The target is an RnfC barrel sandwich hybrid domain-containing protein from unclassified Alphaproteobacteria.

Target sequence, possibly a single domain: MPDKPNWLKCLLPAVGDTLKWNEPLWAEPSKPRGKPDKIGEQQVIAKVLSIHEIIELEVINVEKISPAPAPVKVKIGDIIRRKKPSIALGNPHKLVN

Starting minibinder: SQQAAEQLIRQIEQALQNGNMSNRQLWNYIEMIQQNYFSPGSHPQAAGVSPETKQRLEKLEDRLLKEMRKRKEKQAADEDEDENQ

Predicted structure:
């Protein structure tokens, strides 16, 4: 009975969870007060380090999902901070064995 | 309980119909659904809730997430700005 890594939908993560979720990528505005354009999405896989009002995570992987030629905004090893709703909007899943 | 879950569903449905919820309120309802009905370790309010009602709660959660996404996209388009008043 081989155990395959599975991803489980997870709107409320816990410390130690490995999460994957999607985030939009925005172009820099052409004007200082202009509306930014969504130019793609990135999928972030990260480990939850702490949870308060802000979730702190260590990035394990990042992949561009959209075909748009946008640079990804995070890199492996970054410590990032995200609001709970921002992650929830990205269809988050946690790794389970 | 089943009656409490049905009351919560009606409350959220009415609030969505009214359209006056902030993103914080939308998230608070999502958190409430998750904590009361879908968190590990049985919550007392989950006792006796039918699978059909849990499905209604899941669909309602998806509606709340959709509304938050729609408002976030609208907020980015309609940002309150002081340019050239």
């Amino acid at each position: 009975m081989p155990d395959k890594p599975n991803w489980l939908k997870c709107l409320l993560p816990a410390v130690g969870d490995t999460l994957k979720w999607n985030e939009p990528l925005w172009a820099e505005p052409s004007k200082p007060r202009g509306k930014p354009d969504k130019i793609g999405e990135q999928q972030v896989i990260a480990k939850v380090l702490s949870i308060h009002e802000i979730i702190e995570l260590e990035v394990i992987n990042v992949e561009k999902i959209s075909p748009a030629p946008a640079p990804v905004k995070v890199k492996i090893g970054d410590i990032i901070r995200r609001k709970k709703p921002s992650i929830a909007l990205g269809n988050p899943h946690k790794l389970v064995n | 309980s089943q009656q409490a879950a049905e009351q919560l569903i009606r409350q959220i449905e009415q609030a969505l119909q009214n359209g006056n919820m902030s993103n914080r309120q939308l998230w608070n309802y999502i958190e409430m659904i998750q904590q009361n009905y879908f968190s590990p370790g049985s919550h007392p309010q989950a006792a006796g809730v039918s699978p059909e009602t849990k499905q209604r709660l899941e669909k309602l959660e998806d509606r709340l997430l959709k509304e938050m996404r729609k408002r976030k996209e609208k907020q980015a388009a309609d940002e309150d700005e002081d340019e050239n008043q």

All structures and outcomes here come from computational prediction, and none has been measured.

## Aspartate and two tryptophans

Is Q34D+A76W+E81W likely to harm binding? No, it is likely neutral, and the starting design remains the parent sequence. In the binder's second helix, Asp34 rests against the target's Leu11 and Leu12, as glutamine did. In the tail, Trp76 trades a faint touch on the target's Lys35 for packing against Trp26 and Pro36, while position 81 still finds no steady partner. The pose shifts and the binder's Met68 reaches the target's Leu89, yet the added contact brings no predicted gain.

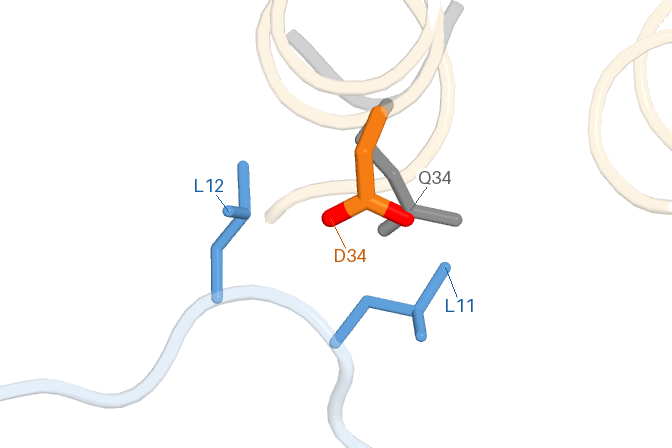
Q34D beside the target's Leu11 and Leu12, with the old side chain gray, the new one orange and target residues blue. Dashes in these pictures mark polar contacts in a single prediction; the text goes by what most predictions agree on, which may be fewer bonds.

## Glycines in the tail

What is A76G+A77G+E81D likely to do to binding? It likely enhances it, and this candidate becomes the parent sequence. The pose shifts: both alanines grazed the target's Lys35, whereas both glycines brush Trp26, and Gly76 also Pro36. The binder's Asp81 now just reaches the target's Arg81 and Arg82. Glycine's flexibility may let the acidic tail approach these positive charges, but such light contacts explain little.

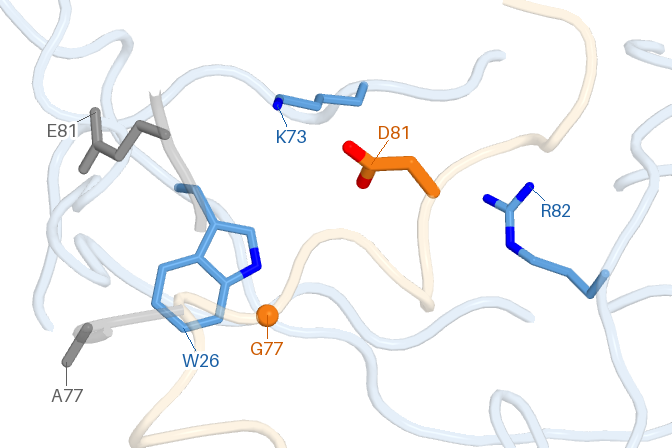
E81D and A77G near the target's Trp26, Lys73 and Arg82, with the old binder laid onto the new pose.

## Three aromatic rings

Which is predicted to bind more strongly, E31F+R69Y+G77W or the parent sequence? The parent sequence, by far, as the candidate has no reliable pose. The binder's Glu31, in the second helix, packs against the target's Leu12 and forms a salt bridge with Lys84. Its Arg69, in the third helix, hydrogen-bonds to the backbone of the target's Leu89. Phenylalanine cannot pair charges and tyrosine is a very different donor, so either edit could be responsible, as could the bulk of Trp77.

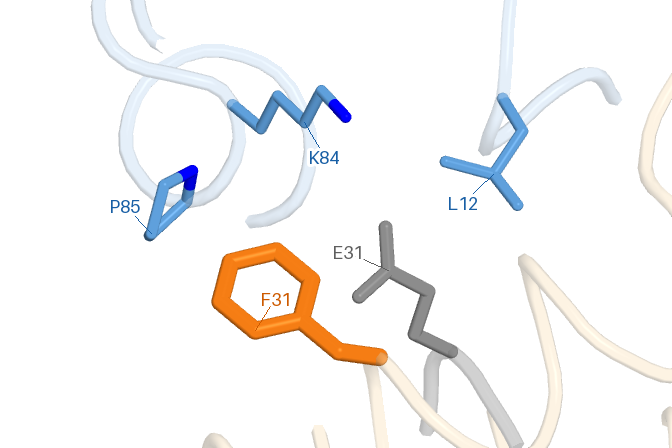
E31F with the target's Leu12, Lys84 and Pro85.

## Arginine at 34

In which direction does Q34R+D80E+D81E push predicted binding? Sharply downward, with no convincing placement on the target. The binder's Gln34 lay against the target's Leu11 and Leu12, where a long, positive arginine may fit poorly. The tail edits keep their charge and alter only faint contacts with the target's Arg81, Arg82 and Ser86. That casts suspicion on the binder's Arg34 without isolating it.

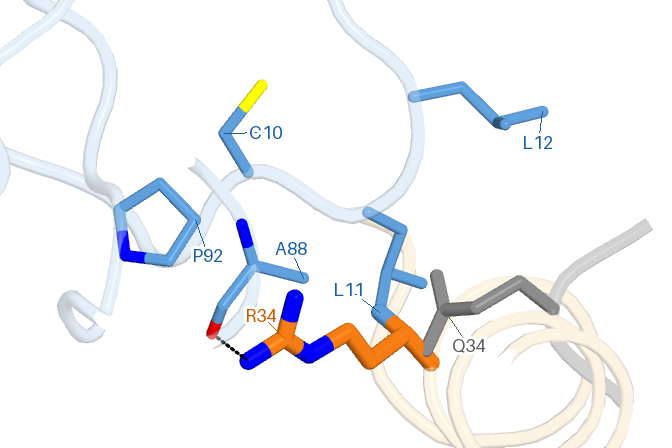
Q34R among the target's Cys10, Leu11, Leu12, Ala88 and Pro92.

## Phenylalanine at 34

Is Q34F+R69H+D80E+N84L expected to hurt or help binding? It hurts badly, leaving the pose uncertain. Phenylalanine might seem a natural partner for the target's Leu11 and Leu12, but a rigid ring needs room. Histidine may also be too short to keep the binder's hydrogen bond from position 69 to the target's Leu89. The two tail positions had little or no contact to lose.

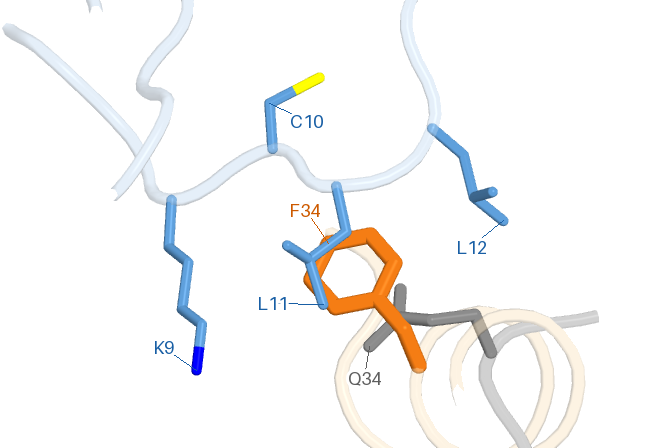
Q34F next to the target's Lys9, Cys10, Leu11 and Leu12.

## Alanine and valine

Does E31A+D80V bind less well than the parent sequence in the prediction? Yes, less well. The binder's Ala31 gives up the salt bridge to the target's Lys84 and only grazes Leu12. Its Val80 packs against the target's Arg82 and Lys83, where aspartate only brushed Arg82 and Ser86. The new packing apparently cannot make up for removing two negative charges beside a positive surface.

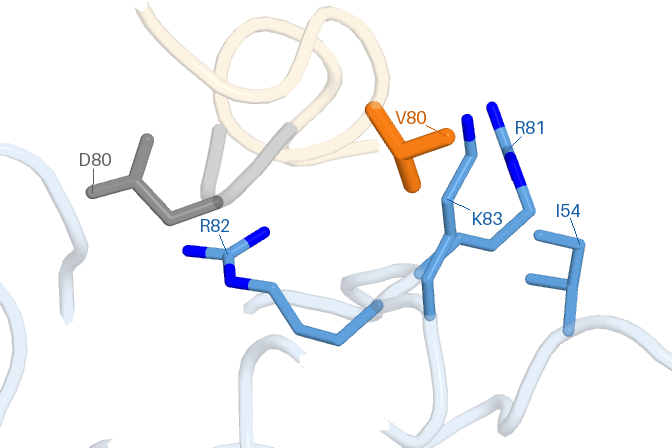
D80V near the target's Ile54, Arg81, Arg82 and Lys83, with the old binder laid onto the new pose.

## Valine and two rings

Is Q34V+K72Y+G77F likely to harm binding? Yes, it is likely harmful. The binder's Val34 keeps contact with the target's Leu11 and Leu12. Its Tyr72 packs against the target's Leu89, which lysine scarcely reached, and its Phe77 leaves Trp26 for Pro36. However, the binder's Leu65 loses the target's Ala88. Bulk at the edge may disturb the central fit, and valine is also a poor helix former.

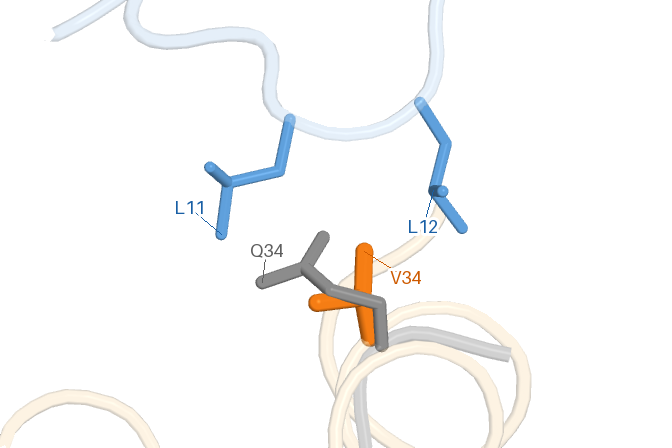
Q34V against the target's Leu11 and Leu12.

## Tyrosine at 68

What is M68Y+G77M+D80K likely to do to binding? It likely diminishes it greatly, and no dependable pose emerges. The binder's Met68, in the third helix, lay against the target's Pro85, and a stiff tyrosine may not mold to that surface. Meanwhile, Met77 stiffens the tail relative to glycine, and Lys80 puts a positive charge where aspartate brushed the target's Arg82.

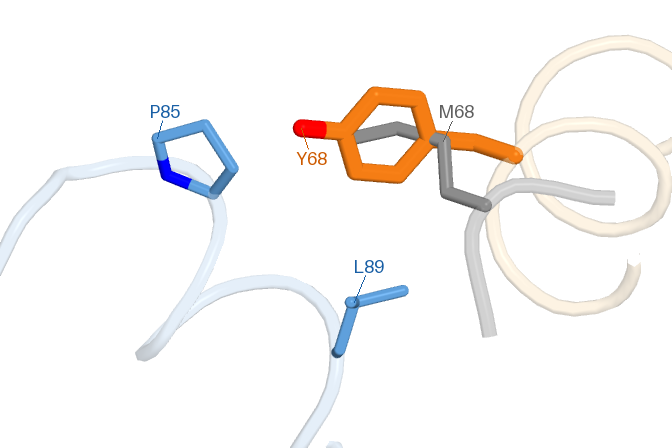
M68Y beside the target's Pro85 and Leu89.

## Lysines in the third helix

How does L65K+R69K+Q85L rank against the parent sequence? The parent sequence is predicted to bind far more strongly, and the candidate cannot be placed with confidence. The binder's Leu65 covered the target's Leu11 and Ala88, a nonpolar patch where burying a charge should be costly. Its Lys69 stays positive but lacks arginine's reach toward the backbone of the target's Leu89. The binder's position 85 had no lasting contact.

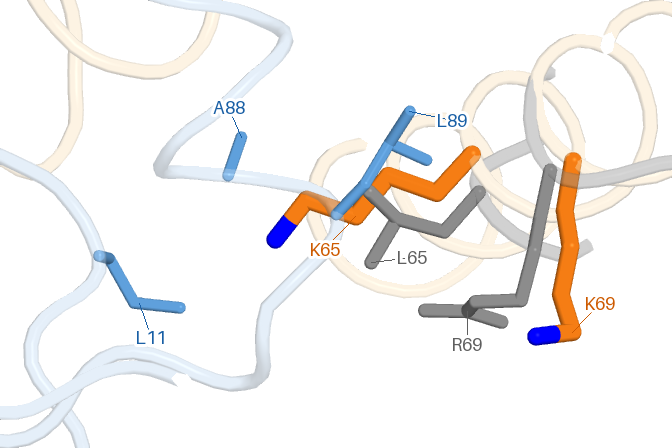
L65K and R69K with the target's Leu11, Ala88 and Leu89.

## Phenylalanine and leucine

Which way does W27F+M68L move predicted binding? Steeply downward, to the point that the pose is unresolved. The binder's Trp27, in the second helix, spans the target's Leu12, Lys84, Pro85 and Ala88, and its Met68 also meets Pro85. Both edits stay hydrophobic, but a smaller ring and a branched chain may leave gaps, suggesting that shape matters here.

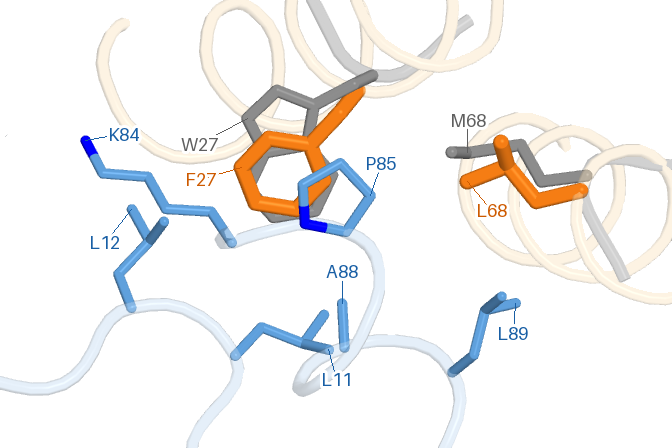
W27F and M68L facing the target's Leu11, Leu12, Lys84, Pro85, Ala88 and Leu89.

## Aspartate at 31

Should we expect E31D+D80G to hurt or help binding? It hurts severely in the prediction, which offers no trustworthy pose. The binder's Asp31 keeps its charge but is one carbon shorter, perhaps too short to reach the target's Lys84 while covering Leu12. Gly80 also removes a tail acid near the target's Arg82, so length alone cannot be blamed.

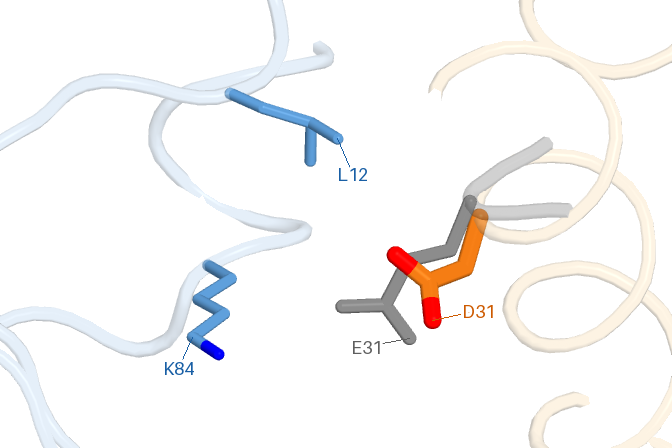
E31D near the target's Leu12 and Lys84, with the candidate laid onto the earlier design's pose.

## Lysine at 31

Is E31K+R69Y+K72I predicted to bind less well than the parent sequence? Yes, much less well, without a credible pose. The binder's Lys31 would face the like charge of the target's Lys84. Tyr69 replaces the arginine that bonded to the target's Leu89, and Ile72 replaces a lysine that grazed it. Disturbing polar anchors on both helices plausibly explains the loss.

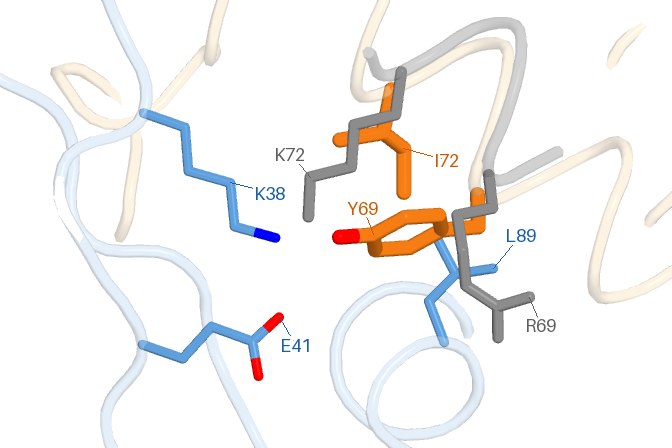
R69Y and K72I near the target's Lys38, Glu41 and Leu89, with the candidate laid onto the earlier design's pose.

## Tryptophans in the third helix

Is E61W+R69W+G77F+D80Q likely to harm binding? Yes, likely very harmful, with no settled pose. The binder's Glu61 lay against the target's Leu11, and its Arg69 bonded to Leu89, so large rings may crowd both sites. The tail also loses a glycine near the target's Trp26 and an acid near Arg82. The four effects cannot be separated.

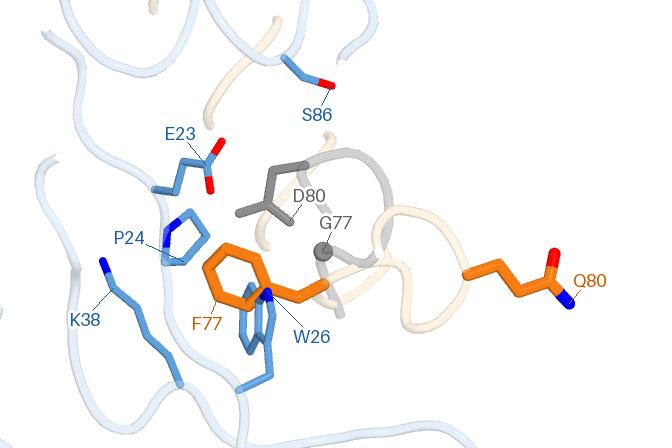
D80Q and G77F near the target's Glu23, Pro24, Trp26, Lys38 and Ser86, with the candidate laid onto the earlier design's pose.

## Phenylalanine and serine

What is W27F+M68S+Q75M+E83D likely to do to binding? It likely weakens it drastically, and the pose is again in doubt. Phe27 and Ser68 shrink both binder side chains that covered the target's Pro85, probably leaving it poorly enclosed. The binder's Gln75 had no steady partner, and its Glu83 only skimmed the target's Arg81. Both candidates carrying W27F fare badly, though both also change Met68.

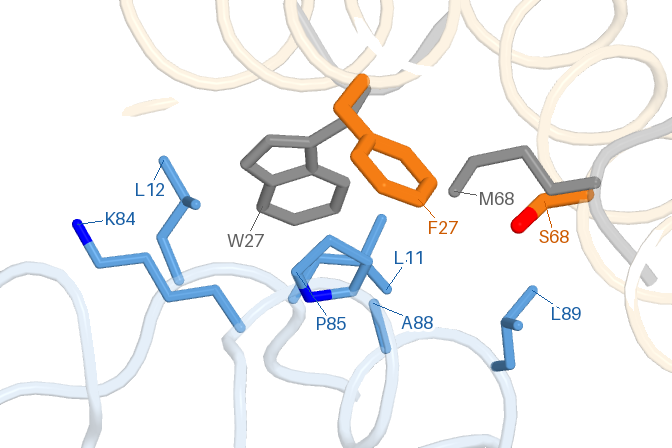
W27F and M68S facing the target's Leu11, Leu12, Lys84, Pro85, Ala88 and Leu89, with the candidate laid onto the earlier design's pose.

## The end of the third helix

Which binds more strongly in the prediction, K72R+K74A or the parent sequence? The candidate appears far stronger and becomes the parent sequence. Where the binder's Lys72 grazed the target's Leu89, Arg72 packs against both Leu89 and Pro24, perhaps helped by its broad, flat tip. Ala74 lightly meets the target's Lys35, where a lysine may have been repelled. The pose shifts, and the binder's Glu73 gains a salt bridge to the target's Lys38. Either edit could drive the gain.

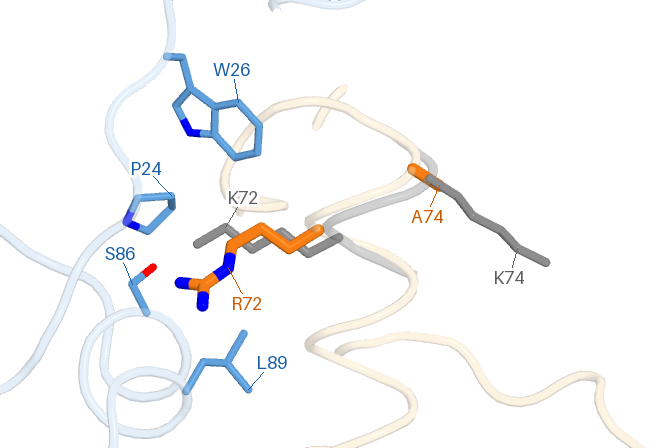
K72R and K74A with the target's Pro24, Trp26, Ser86 and Leu89.

## Glutamate at 34

In which direction does Q34E+Q75A+E79L+E83A push predicted binding? Upward, and these edits are kept. The binder's Glu34 preserves glutamine's shape and its packing on the target's Leu11 and Leu12. Its Leu79 gains a backbone hydrogen bond to the target's Lys83, while Ala75 brushes Pro36 but no longer Lys35, and Ala83 stays free. The binder's Glu73 loses its new salt bridge, which therefore seems dispensable.

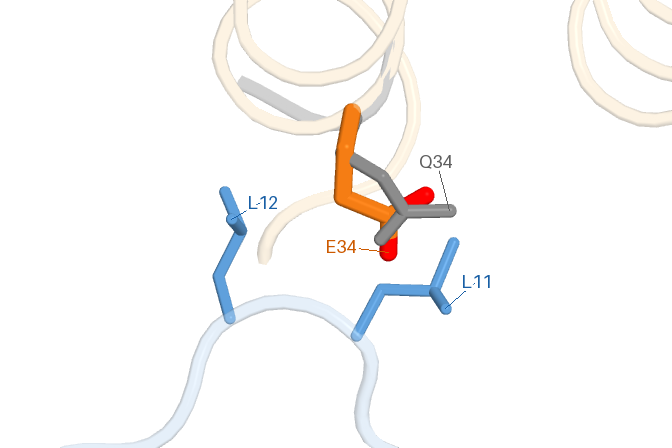
Q34E against the target's Leu11 and Leu12.

## What the target wants

That candidate is the best overall, with a confidently modelled interface and far stronger predicted binding than the start. It carries Q34E+K72R+K74A+Q75A+A76G+A77G+E79L+E81D+E83A.

Final sequence: SQQAAEQLIRQIEQALQNGNMSNRQLWNYIEMIEQNYFSPGSHPQAAGVSPETKQRLEKLEDRLLKEMRKRREAAGGDLDDDANQ

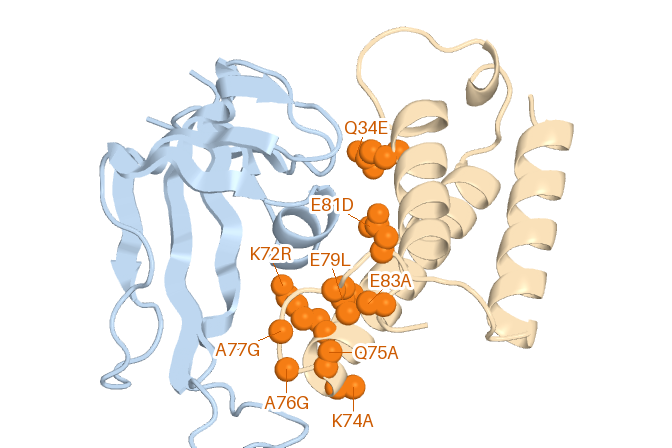
The final complex, with the target pale blue, the binder pale orange and side chains that differ from the start as orange spheres.

The predictions favor two binder helices covering the target's Leu11, Leu12, Pro85, Ala88 and Leu89. Every candidate combines edits, so preferences at single positions are inferences. On the binder, they favor a broad Trp27, a nonpolar Leu65 and a pliable Met68, flanked by Glu61 and by glutamate or glutamine at 34. Glu31 supplies the charge and length to reach the target's Lys84. The binder's Arg69 bonds to the backbone of the target's Leu89, and its Arg72 extends the packing to Pro24. Beyond these, small residues at 74 to 77 and aspartates at 80 and 81 accompany the best results, with backbone hydrogen bonds from Glu73 and Leu79 to the target's Lys35 and Lys83.

The predictions disfavor shrinking Trp27, charging position 65, replacing Glu31, Met68 or Arg69 even with close relatives, and putting arginine or a ring at 34 or bulk at 77.